Researcher: The target is 4a-hydroxytetrahydrobiopterin dehydratase: MFVRFIVLLLVSFNQGFAKTCKLSEAELSQALPHLEAAGWALTETGDAIERIFTFSDSNEAFGFMTRCALKAESINHHPKWSNVYNRVAVTLTTHDVGGLSNLDLNMAVFMVELAG

The starting binder is an antibody Fv: VH: DVQLQESGPSLVKPSQTLSLTCSVTGDEEELYYLSWIRKFPGNRLEYMGYVSLDGDTGYNPSLKSRISITRDTSKNQYYLDLNSVTTEDTATYYCANSGFTYWGQGTLVTVSA VL: DIVLTQSPATLSVTPGNSVSLSCRASQSVGFRLHWYQQKSHESPRLLIKYANRRASGIPSRFRGRGRGTRFRLSINSVETEDFGMYFCQQTRGLPRTFGGGTKLEIK

Predicted starting complex, target first:
């Protein structure tokens, strides 16, 4: 559900991943309920989203990070993240636009889908 | 779910440091940020600042360098230190999670000579 | 700082009637405006987030609307449990700020 909604939003915004575009307040307002339903939250400064992913063990956490790193390289957009045992804390933001962009949503969709 | 509880002295003398603790129990996955908020006599609320999961802080400029928000990851406790207090710092102090869905019960701190 | 001005300061209502509370921002906060209820001797309770989304467990008689600089909280058919203070809060600009509050009291 989350993945389908966010993909539809990206298509609706005519943004895809080919070009970095800062989300307008309206676009973020539309996406945020779905992001929150999938475990993401706006940071205290309001310019990034954050989520903690928890796995059954450290192997699963590392595998998740490895696959996300491949995705990040393919779209040239990399998360800020940390790992402790079976937990991966992820922050997504786009420094070049000073907030959230279509690339953050693209990465968020991929991570949620991969985590299952 | 998380539960938050403030603790600390109820009376502090002017020029001293006000030090409060927020104790957290429950699922830490729901606590991305811990914020401090205070309510003055007369029902005015003021956001004081936060500390994040990775230790980043952000403070209300009105409190300048008087404020410090820290955490002890081994005890699941968060601390507020407010230096050089005056009677204007008399308020009920709350801690709250990000999104402000969970609040502590509040602790009244009176600053009086 | 972004100043939030709430009006009226006090609103007297007979249970069963409906009310509307106002919050005006000194500059646009987009959709990032939230509403809290605080009853006597209790901690604040989140009612509405992001202008119009009810928080979990909030009755449907509470509705938020607005965008930019003008926001309203509506309470349809006020119940006796609804009396207390209501605050708006913005999270668009730093620092986060609260309005001065509206006291909802029995008429």
């Amino acid at each position: 559900m989350f993945v389908r909604f966010i993909v539809l939003l990206l298509v609706s915004f005519n943004q895809g991943f080919a070009k970095t575009c800062k989300l307008s307040e309206a676009e973020l307002s539309q996406a945020l309920p779905h992001l929150e339903a999938a475990g993401w939250a706006l940071t205290e400064t309001g310019d990034a989203i954050e989520r903690i992913f928890t796995f059954s063990d450290s192997n699963e956490a590392f595998g998740f990070m490895t696959r996300c790193a491949l995705k990040a390289e393919s779209i040239n957009h990399h998360p800020k993240w940390s790992n402790v045992y079976n937990r991966v804390a992820v922050t997504l933001t786009t420094h070049d636009v000073g907030g959230l962009s279509n690339l953050d949503l693209n990465m968020a969709v991929f991570m949620v889908e991969l985590a299952g | 779910d998380v539960q938050l509880q403030e603790s600390g002295p109820s009376l502090v003398k002017p020029s001293q440091t006000l030090s409060l603790t927020c104790s957290v129990t429950g699922d830490e996955e729901e606590l991305y940020y811990l914020s401090w908020i205070r309510k003055f006599p007369g029902n005015r609320l003021e956001y004081m600042g936060y500390v994040s999961l990775d230790g980043d802080t952000g403070y209300n400029p009105s409190l300048k360098s008087r404020i410090s928000i820290t955490r002890d990851t081994s005890k699941n406790q968060y601390y507020l230190d407010l230096n050089s207090v005056t009677t204007e710092d008399t308020a009920t102090y709350y801690c709250a999670n990000s999104g402000f869905t969970y609040w502590g019960q509040g602790t009244l701190v009176t600053v009086s000579a | 700082d972004i100043v939030l001005t709430q009006s009226p300061a006090t609103l007297s209502v007979t249970p069963g009637n409906s009310v509307s509370l106002s919050c005006r921002a000194s500059q646009s906060v987009g959709f990032r405006l939230h509403w809290y209820q605080q009853k006597s001797h209790e901690s604040p309770r989140l009612l509405i987030k992001y202008a119009n989304r009810r928080a979990s467990g909030i009755p449907s008689r509470f509705r938020g609307r607005g965008r930019g600089t003008r926001f309203r909280l509506s309470i349809n058919s006020v119940e006796t449990e609804d009396f207390g203070m209501y605050f708006c809060q913005q999270t668009r600009g730093l620092p986060r700020t609260f309005g001065g509050g509206t006291k909802l009291e029995i008429k």

Where do they meet?

Modeller: All structures and outcomes here are computed, with none measured in an assay. Binder residues carry HC or LC for heavy or light chain, numbered sequentially along each; unlabelled residues are the target's. The light chain covers a helical stretch from Glu25 to Glu36, the heavy chain lies against strands bearing Ile52 and Lys80, and both grip a loop at Glu44.

Researcher: In the first trial, does histidine in place of HC Tyr33, with leucine in place of LC Arg32, damage the interface?

Modeller: Yes, predicted binding suffers badly. HC Tyr33 rests on Thr43 and Glu44, while LC Arg32 pairs with Glu25 and hydrogen-bonds to the Gly46 backbone. Leucine can do neither, which may be why no reliable pose emerges.

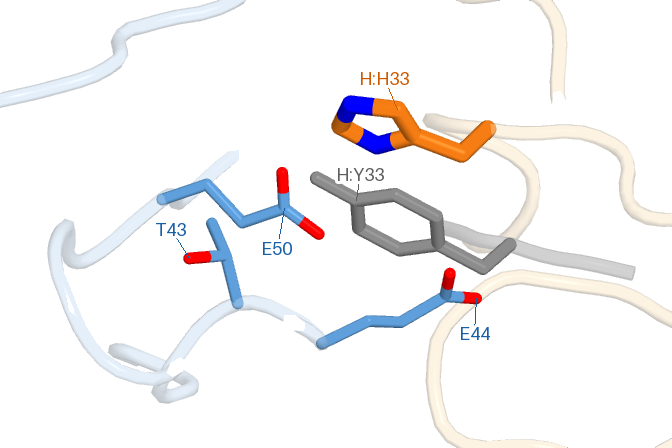
Histidine in place of HC Tyr33 near Thr43, Glu44 and Glu50, with the old side chain gray, the new orange and target residues blue. Throughout, dashed lines are the polar contacts of just the one model drawn; the discussion ignores those that don't recur across predictions.

Researcher: True or false: asparagine in place of HC Tyr50 and LC Leu94, plus leucine in place of LC Arg53, favors binding.

Modeller: False; the prediction is far worse, with no dependable placement. The likely costs are HC Tyr50's ring against Glu44 and LC Arg53's salt bridge to Glu36. LC Leu94 only grazes Glu44.

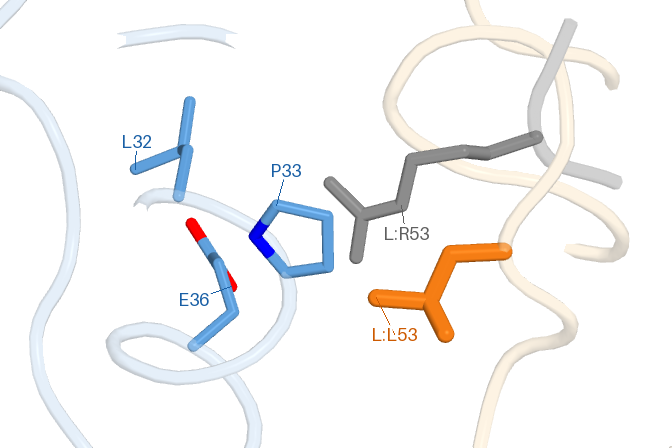
Leucine in place of LC Arg53, near Leu32, Pro33 and Glu36.

Researcher: Does binding change with leucine in place of HC Glu29, isoleucine in place of LC Phe31 and threonine in place of LC Tyr50?

Modeller: Yes, it is modelled as much weaker, and the pose is uncertain. HC Glu29 is peripheral, but LC Phe31 covers Glu25, Leu28, Ser29 and Leu32, and LC Tyr50 covers Leu32 and Leu42. Smaller, branched side chains probably leave this largely hydrophobic patch underfilled.

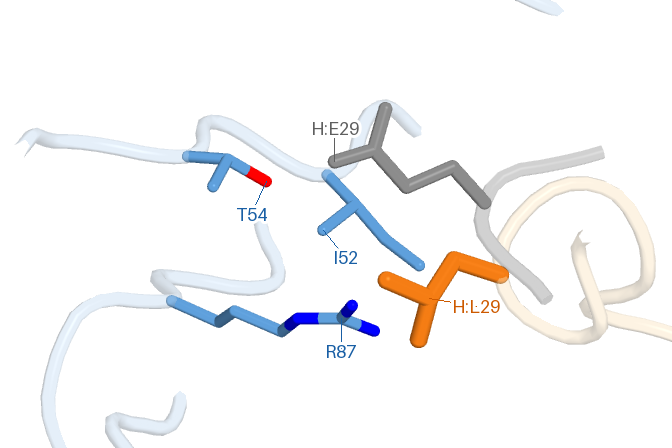
Leucine in place of HC Glu29, overlaid on the baseline pose near Ile52, Thr54 and Arg87.

Researcher: Is it damaging to put histidine in place of HC Tyr32, tryptophan in place of LC Tyr50 and asparagine in place of LC Leu94?

Modeller: Yes, severely, in the prediction. HC Tyr32 lies against Arg51 and Ile52. Tryptophan might crowd Leu32 and Leu42, but without a trustworthy structure the cause stays open.

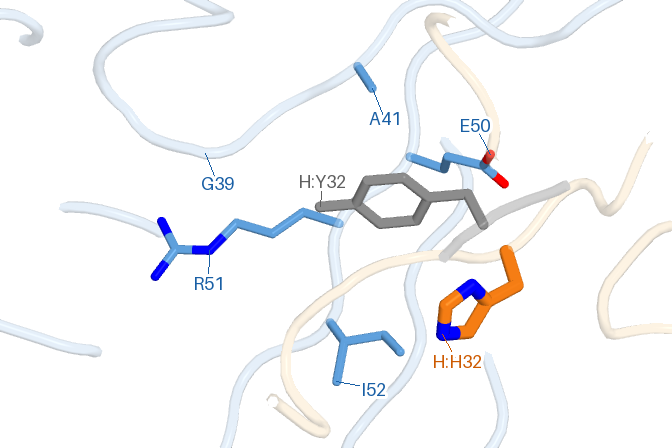
Histidine in place of HC Tyr32, near Glu50, Arg51 and Ile52.

Researcher: True or false: arginine in place of HC Tyr50, phenylalanine in place of LC Gly30 and threonine in place of LC Arg32 favor binding.

Modeller: False; computed binding falls sharply and no pose is convincing. Arginine might seem suited to Glu44, but LC Arg96 already pairs with it. Threonine cannot replace the salt bridge to Glu25, and phenylalanine adds bulk nearby.

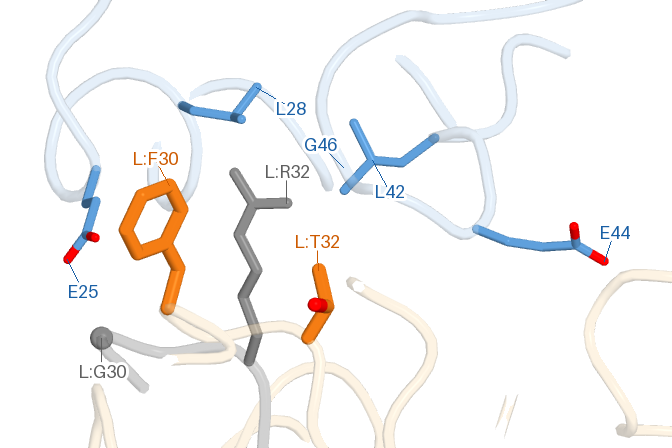
Threonine in place of LC Arg32 and phenylalanine in place of LC Gly30, near Glu25, Leu28 and Gly46.

Researcher: Do phenylalanine in place of HC Tyr50, tryptophan in place of LC Tyr50 and tyrosine in place of LC Arg53 make a difference?

Modeller: Yes, expected binding is far weaker, with no settled pose. Both tyrosine sites stay aromatic, but a charge partner for Glu36 goes, and larger rings may fit poorly around Leu32 and Pro33.

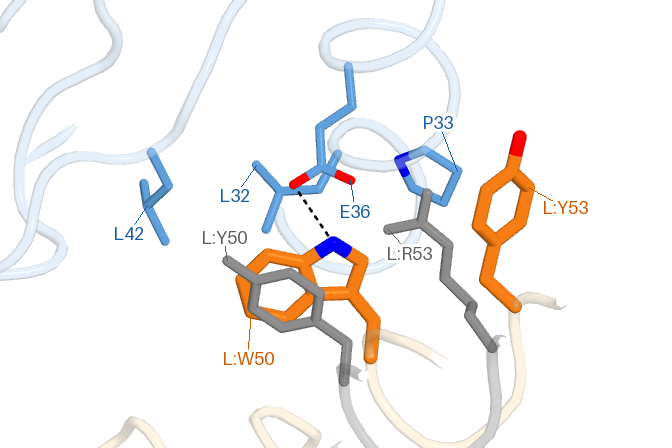
Tryptophan in place of LC Tyr50 and tyrosine in place of LC Arg53, near Leu32, Pro33, Glu36 and Leu42.

Researcher: Does the interface suffer with valine in place of HC Tyr32, histidine in place of HC Ser35 and tyrosine in place of LC Arg96?

Modeller: Yes, greatly; the prediction finds no credible complex. HC Ser35 hydrogen-bonds to Glu44, and LC Arg96 holds both its charge and its backbone. Disturbing both plausibly releases the loop.

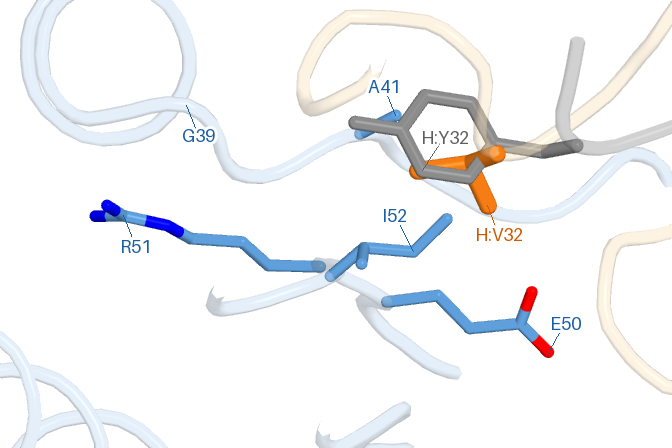
Valine in place of HC Tyr32, near Glu50, Arg51 and Ile52.

Researcher: True or false: lysine in place of HC Tyr33, asparagine in place of HC Tyr50 and tyrosine in place of LC Arg92 favor binding.

Modeller: False; they are predicted to disfavor it heavily, leaving the pose unresolved. Two rings flanking Glu44 disappear along with a salt bridge to Glu25, and their effects cannot be separated.

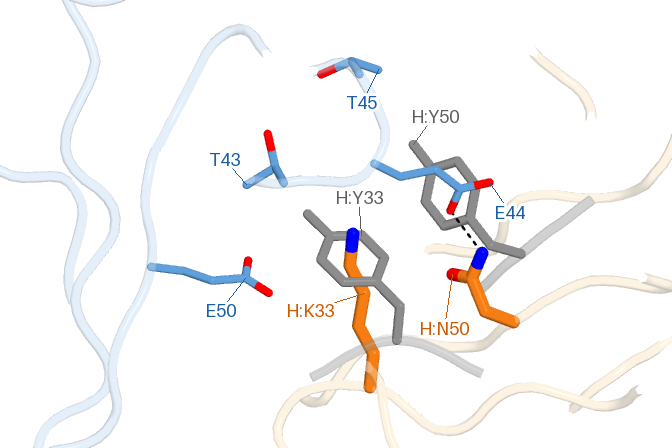
Lysine in place of HC Tyr33 and asparagine in place of HC Tyr50, near Thr43, Glu44 and Thr45.

Researcher: Is binding any different with tyrosine in place of HC Glu28, proline in place of HC Tyr50 and glycine in place of HC Ser98?

Modeller: Yes, much weaker as modelled, with no firm placement. HC Glu28 and HC Ser98 contribute little contact, so suspicion falls on proline, which removes the ring beside Glu44 and may distort the binder's backbone.

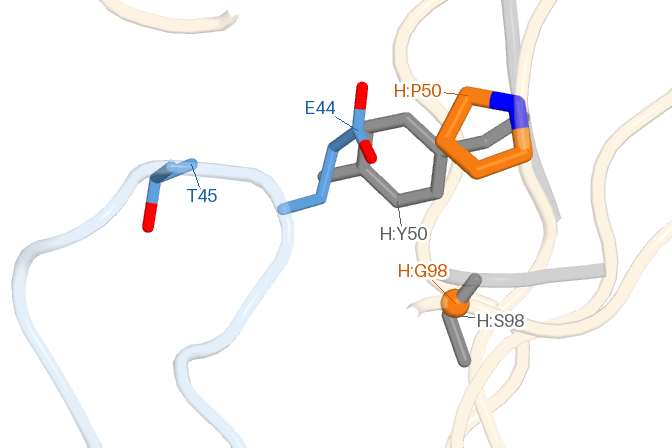
Proline in place of HC Tyr50 and glycine in place of HC Ser98, near Glu44 and Thr45.

Researcher: Do aspartate in place of HC Glu29, phenylalanine in place of HC Asp54 and histidine in place of HC Phe100 damage the interface?

Modeller: No, predicted binding benefits, and this becomes the baseline. HC Phe54 trades a salt bridge to Lys80 for packing across Lys80, Trp81, Ser82 and Ala89. HC His100 hydrogen-bonds to Glu44, which phenylalanine only brushed, while HC Asp29 makes no lasting contact. Either gain could outweigh the packing lost elsewhere at Ile52 and Leu32.

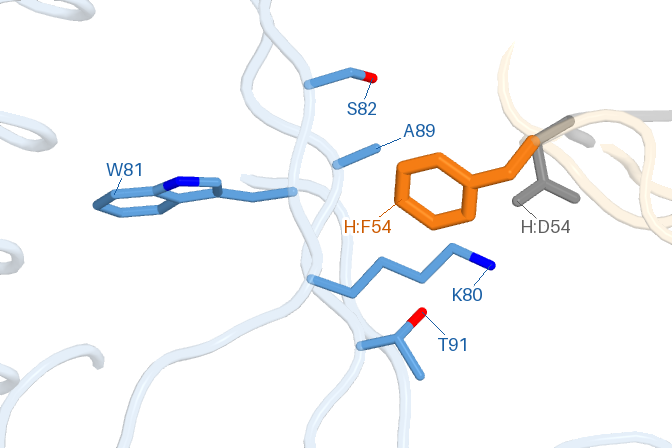
Phenylalanine in place of HC Asp54, near Lys80, Trp81, Ser82 and Ala89.

Researcher: True or false: tryptophan in place of HC Leu31, leucine in place of HC Tyr50 and aspartate in place of HC His100 favor binding.

Modeller: False; the computed result is far worse, without a reliable pose. Aspartate probably repels Glu44, leucine removes the ring against Glu44 and Thr45, and tryptophan may crowd Ile52.

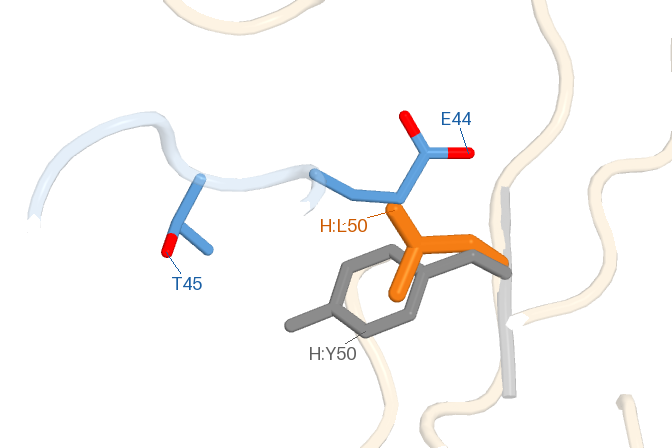
Leucine in place of HC Tyr50, overlaid on the baseline pose near Glu44 and Thr45.

Researcher: Does tyrosine in place of HC Leu53, with serine in place of LC Gly30, alter binding?

Modeller: Yes, it is predicted to be stronger, and both mutations join the baseline. At HC position 53, packing shifts from Ile52 to Ala89. LC Ser30 offers Glu25 a hydrogen bond that glycine's lack of a side chain precludes. HC Ser98 also gains one to Glu50, while HC Tyr33 loses one to the Glu44 backbone.

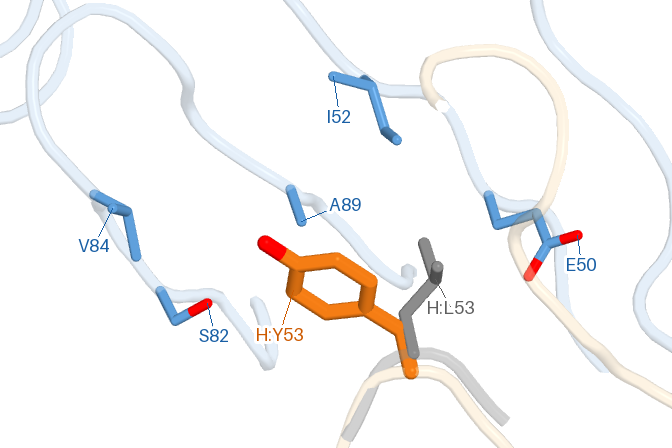
Tyrosine in place of HC Leu53, near Ile52, Ser82 and Ala89.

Researcher: Is asparagine in place of HC Asp29, with alanine in place of LC Phe31, harmful?

Modeller: Yes, expected binding drops steeply and the pose becomes doubtful. Alanine cannot cover Glu25, Leu28 and Ser29 as the ring does. HC Asp29 only skims the target, though its charge near Arg87 may also matter.

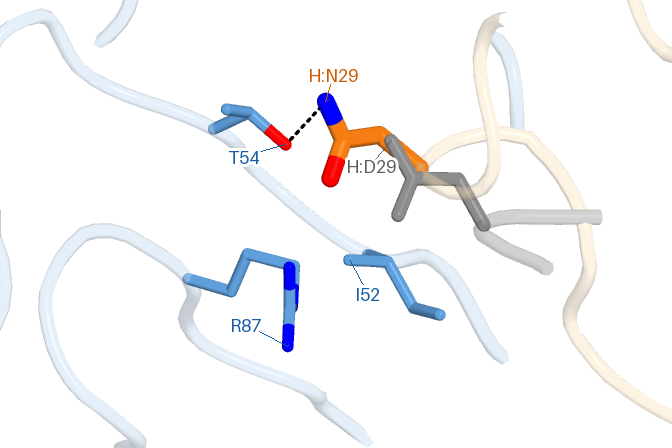
Asparagine in place of HC Asp29, near Ile52, Thr54 and Arg87.

Researcher: True or false: leucine in place of HC Glu28, proline in place of HC Tyr32 and lysine in place of LC Arg92 favor binding.

Modeller: False; predicted binding is about the same, so the baseline stands. Proline keeps contact with Glu50 but loses Ile52, leucine stays marginal, and lysine lies against Glu25 much as arginine does.

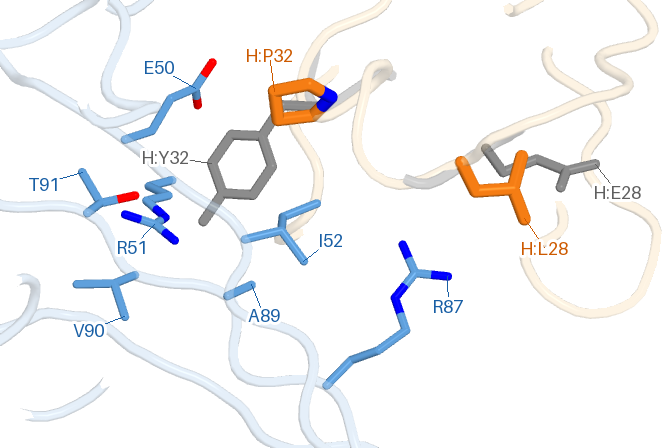
Proline in place of HC Tyr32 and leucine in place of HC Glu28, near Glu50, Ile52 and Arg87.

Researcher: Is binding different with phenylalanine in place of HC Tyr32, alanine in place of HC Tyr33 and serine in place of LC Asn52?

Modeller: Yes, it is modelled as stronger, giving a new baseline. HC Phe32 adds Arg51 to its contacts with Glu50 and Ile52. Alanine gives up packing on Thr43, Glu44 and Glu50, so that ring appears dispensable here. LC position 52 makes no steady contact either way.

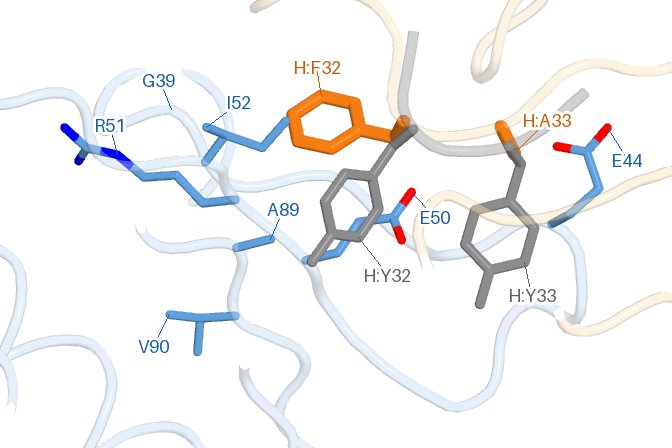
Phenylalanine in place of HC Tyr32 and alanine in place of HC Tyr33, near Glu44, Glu50, Arg51 and Ile52.

Researcher: Does lysine in place of HC Glu30, with proline in place of HC Phe32, hurt the interface?

Modeller: No, predicted binding holds, and the baseline stays. HC position 30 remains out of contact. Proline loses Arg51 and Ile52, and Glu44 loses HC Tyr47's packing and HC His100's hydrogen bond. The contacts don't explain why this costs so little.

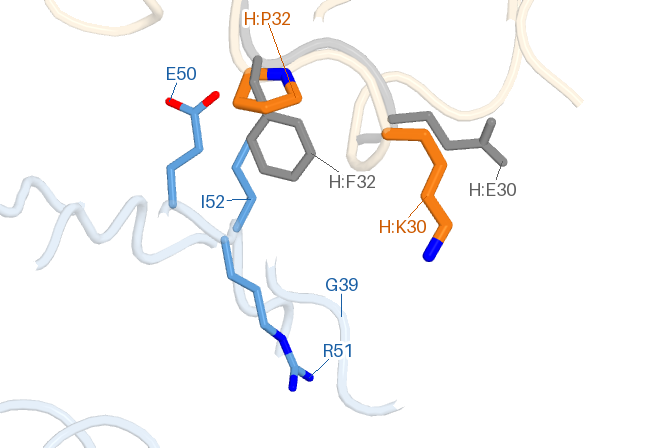
Proline in place of HC Phe32 and lysine in place of HC Glu30, near Glu50, Arg51 and Ile52.

Researcher: True or false: serine in place of both HC Gly99 and LC Thr91 favors binding.

Modeller: False; computed binding is essentially unaffected, and neither is kept. Neither position engages the target steadily before or after, although LC Arg96 loses some packing against Glu44.

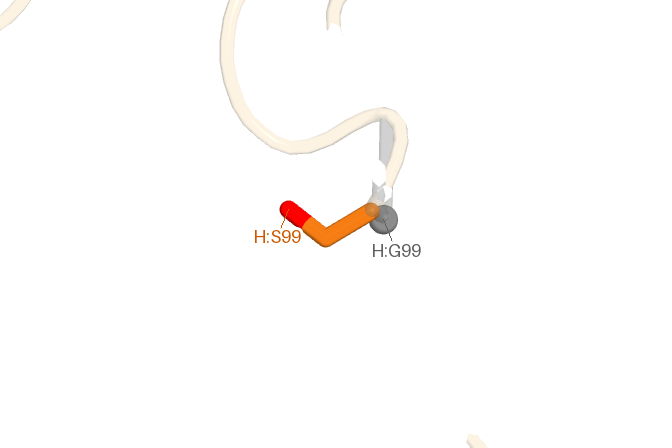
Serine in place of HC Gly99, with no target residue near enough to draw.

Researcher: Do tyrosine in place of HC Phe32, leucine in place of HC Tyr50 and glutamine in place of LC Arg92 change binding?

Modeller: Yes, it is predicted to be far weaker, with no dependable pose. Earlier baselines accommodate HC Tyr32, so the likelier costs are the ring against Glu44 and Thr45 and the positive charge near Glu25.

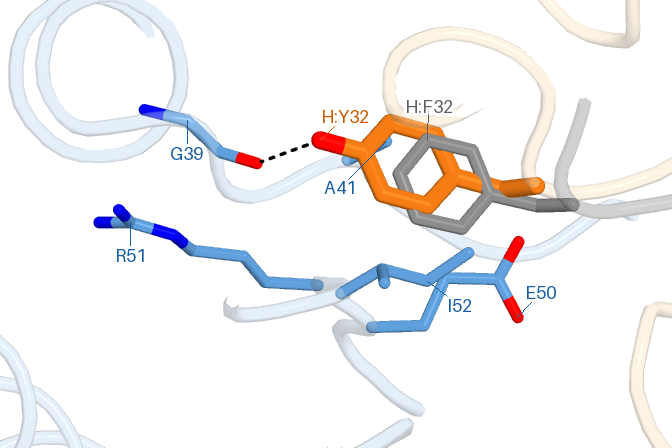
Tyrosine in place of HC Phe32, near Glu50, Arg51 and Ile52.

Researcher: Which design is best overall?

Modeller: The one carrying HC Asp29, HC Phe32, HC Ala33, HC Tyr53, HC Phe54, HC His100, LC Ser30 and LC Ser52, predicted to bind far better than the start: VH: DVQLQESGPSLVKPSQTLSLTCSVTGDEDELFALSWIRKFPGNRLEYMGYVSYFGDTGYNPSLKSRISITRDTSKNQYYLDLNSVTTEDTATYYCANSGHTYWGQGTLVTVSA VL: DIVLTQSPATLSVTPGNSVSLSCRASQSVSFRLHWYQQKSHESPRLLIKYASRRASGIPSRFRGRGRGTRFRLSINSVETEDFGMYFCQQTRGLPRTFGGGTKLEIK

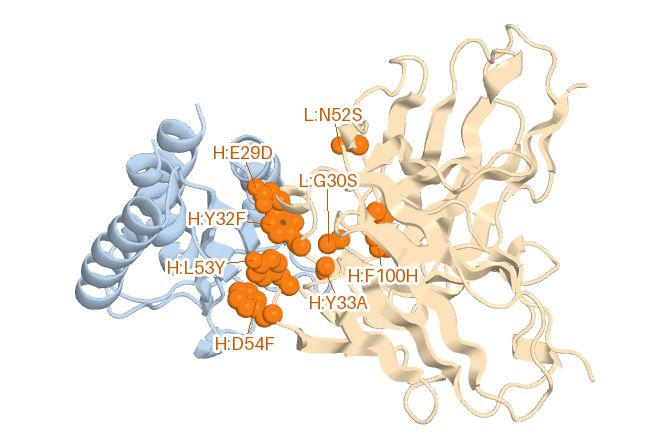
The final complex, with the target pale blue, the binder pale orange and changed side chains as orange spheres.

Researcher: What does this target want from a binder?

Modeller: The predictions favor surrounding Glu44 with hydrogen-bond donors at HC Ser35, HC Tyr47 and HC His100, a positive charge at LC Arg96, and the ring of HC Tyr50. Every variant replacing that ring fares badly, though always alongside other mutations.

On the helical stretch, they favor LC Phe31 and LC Tyr50 over the leucines, LC Arg32, LC Ser30 and a basic LC residue 92 at Glu25, and LC Lys49 and LC Arg53 at Glu36. Across the strands, they favor aromatic HC Tyr53 and HC Phe54, with HC Asp56 pairing with Lys80 and HC Glu28 and HC Asp29 with Arg87. HC position 32 takes phenylalanine or proline, and HC position 33 can be small.

No mutation is tested alone, but the pattern argues against shrinking the light-chain rings, enlarging LC Tyr50, removing the arginines that face glutamates, or placing an acid beside Glu44.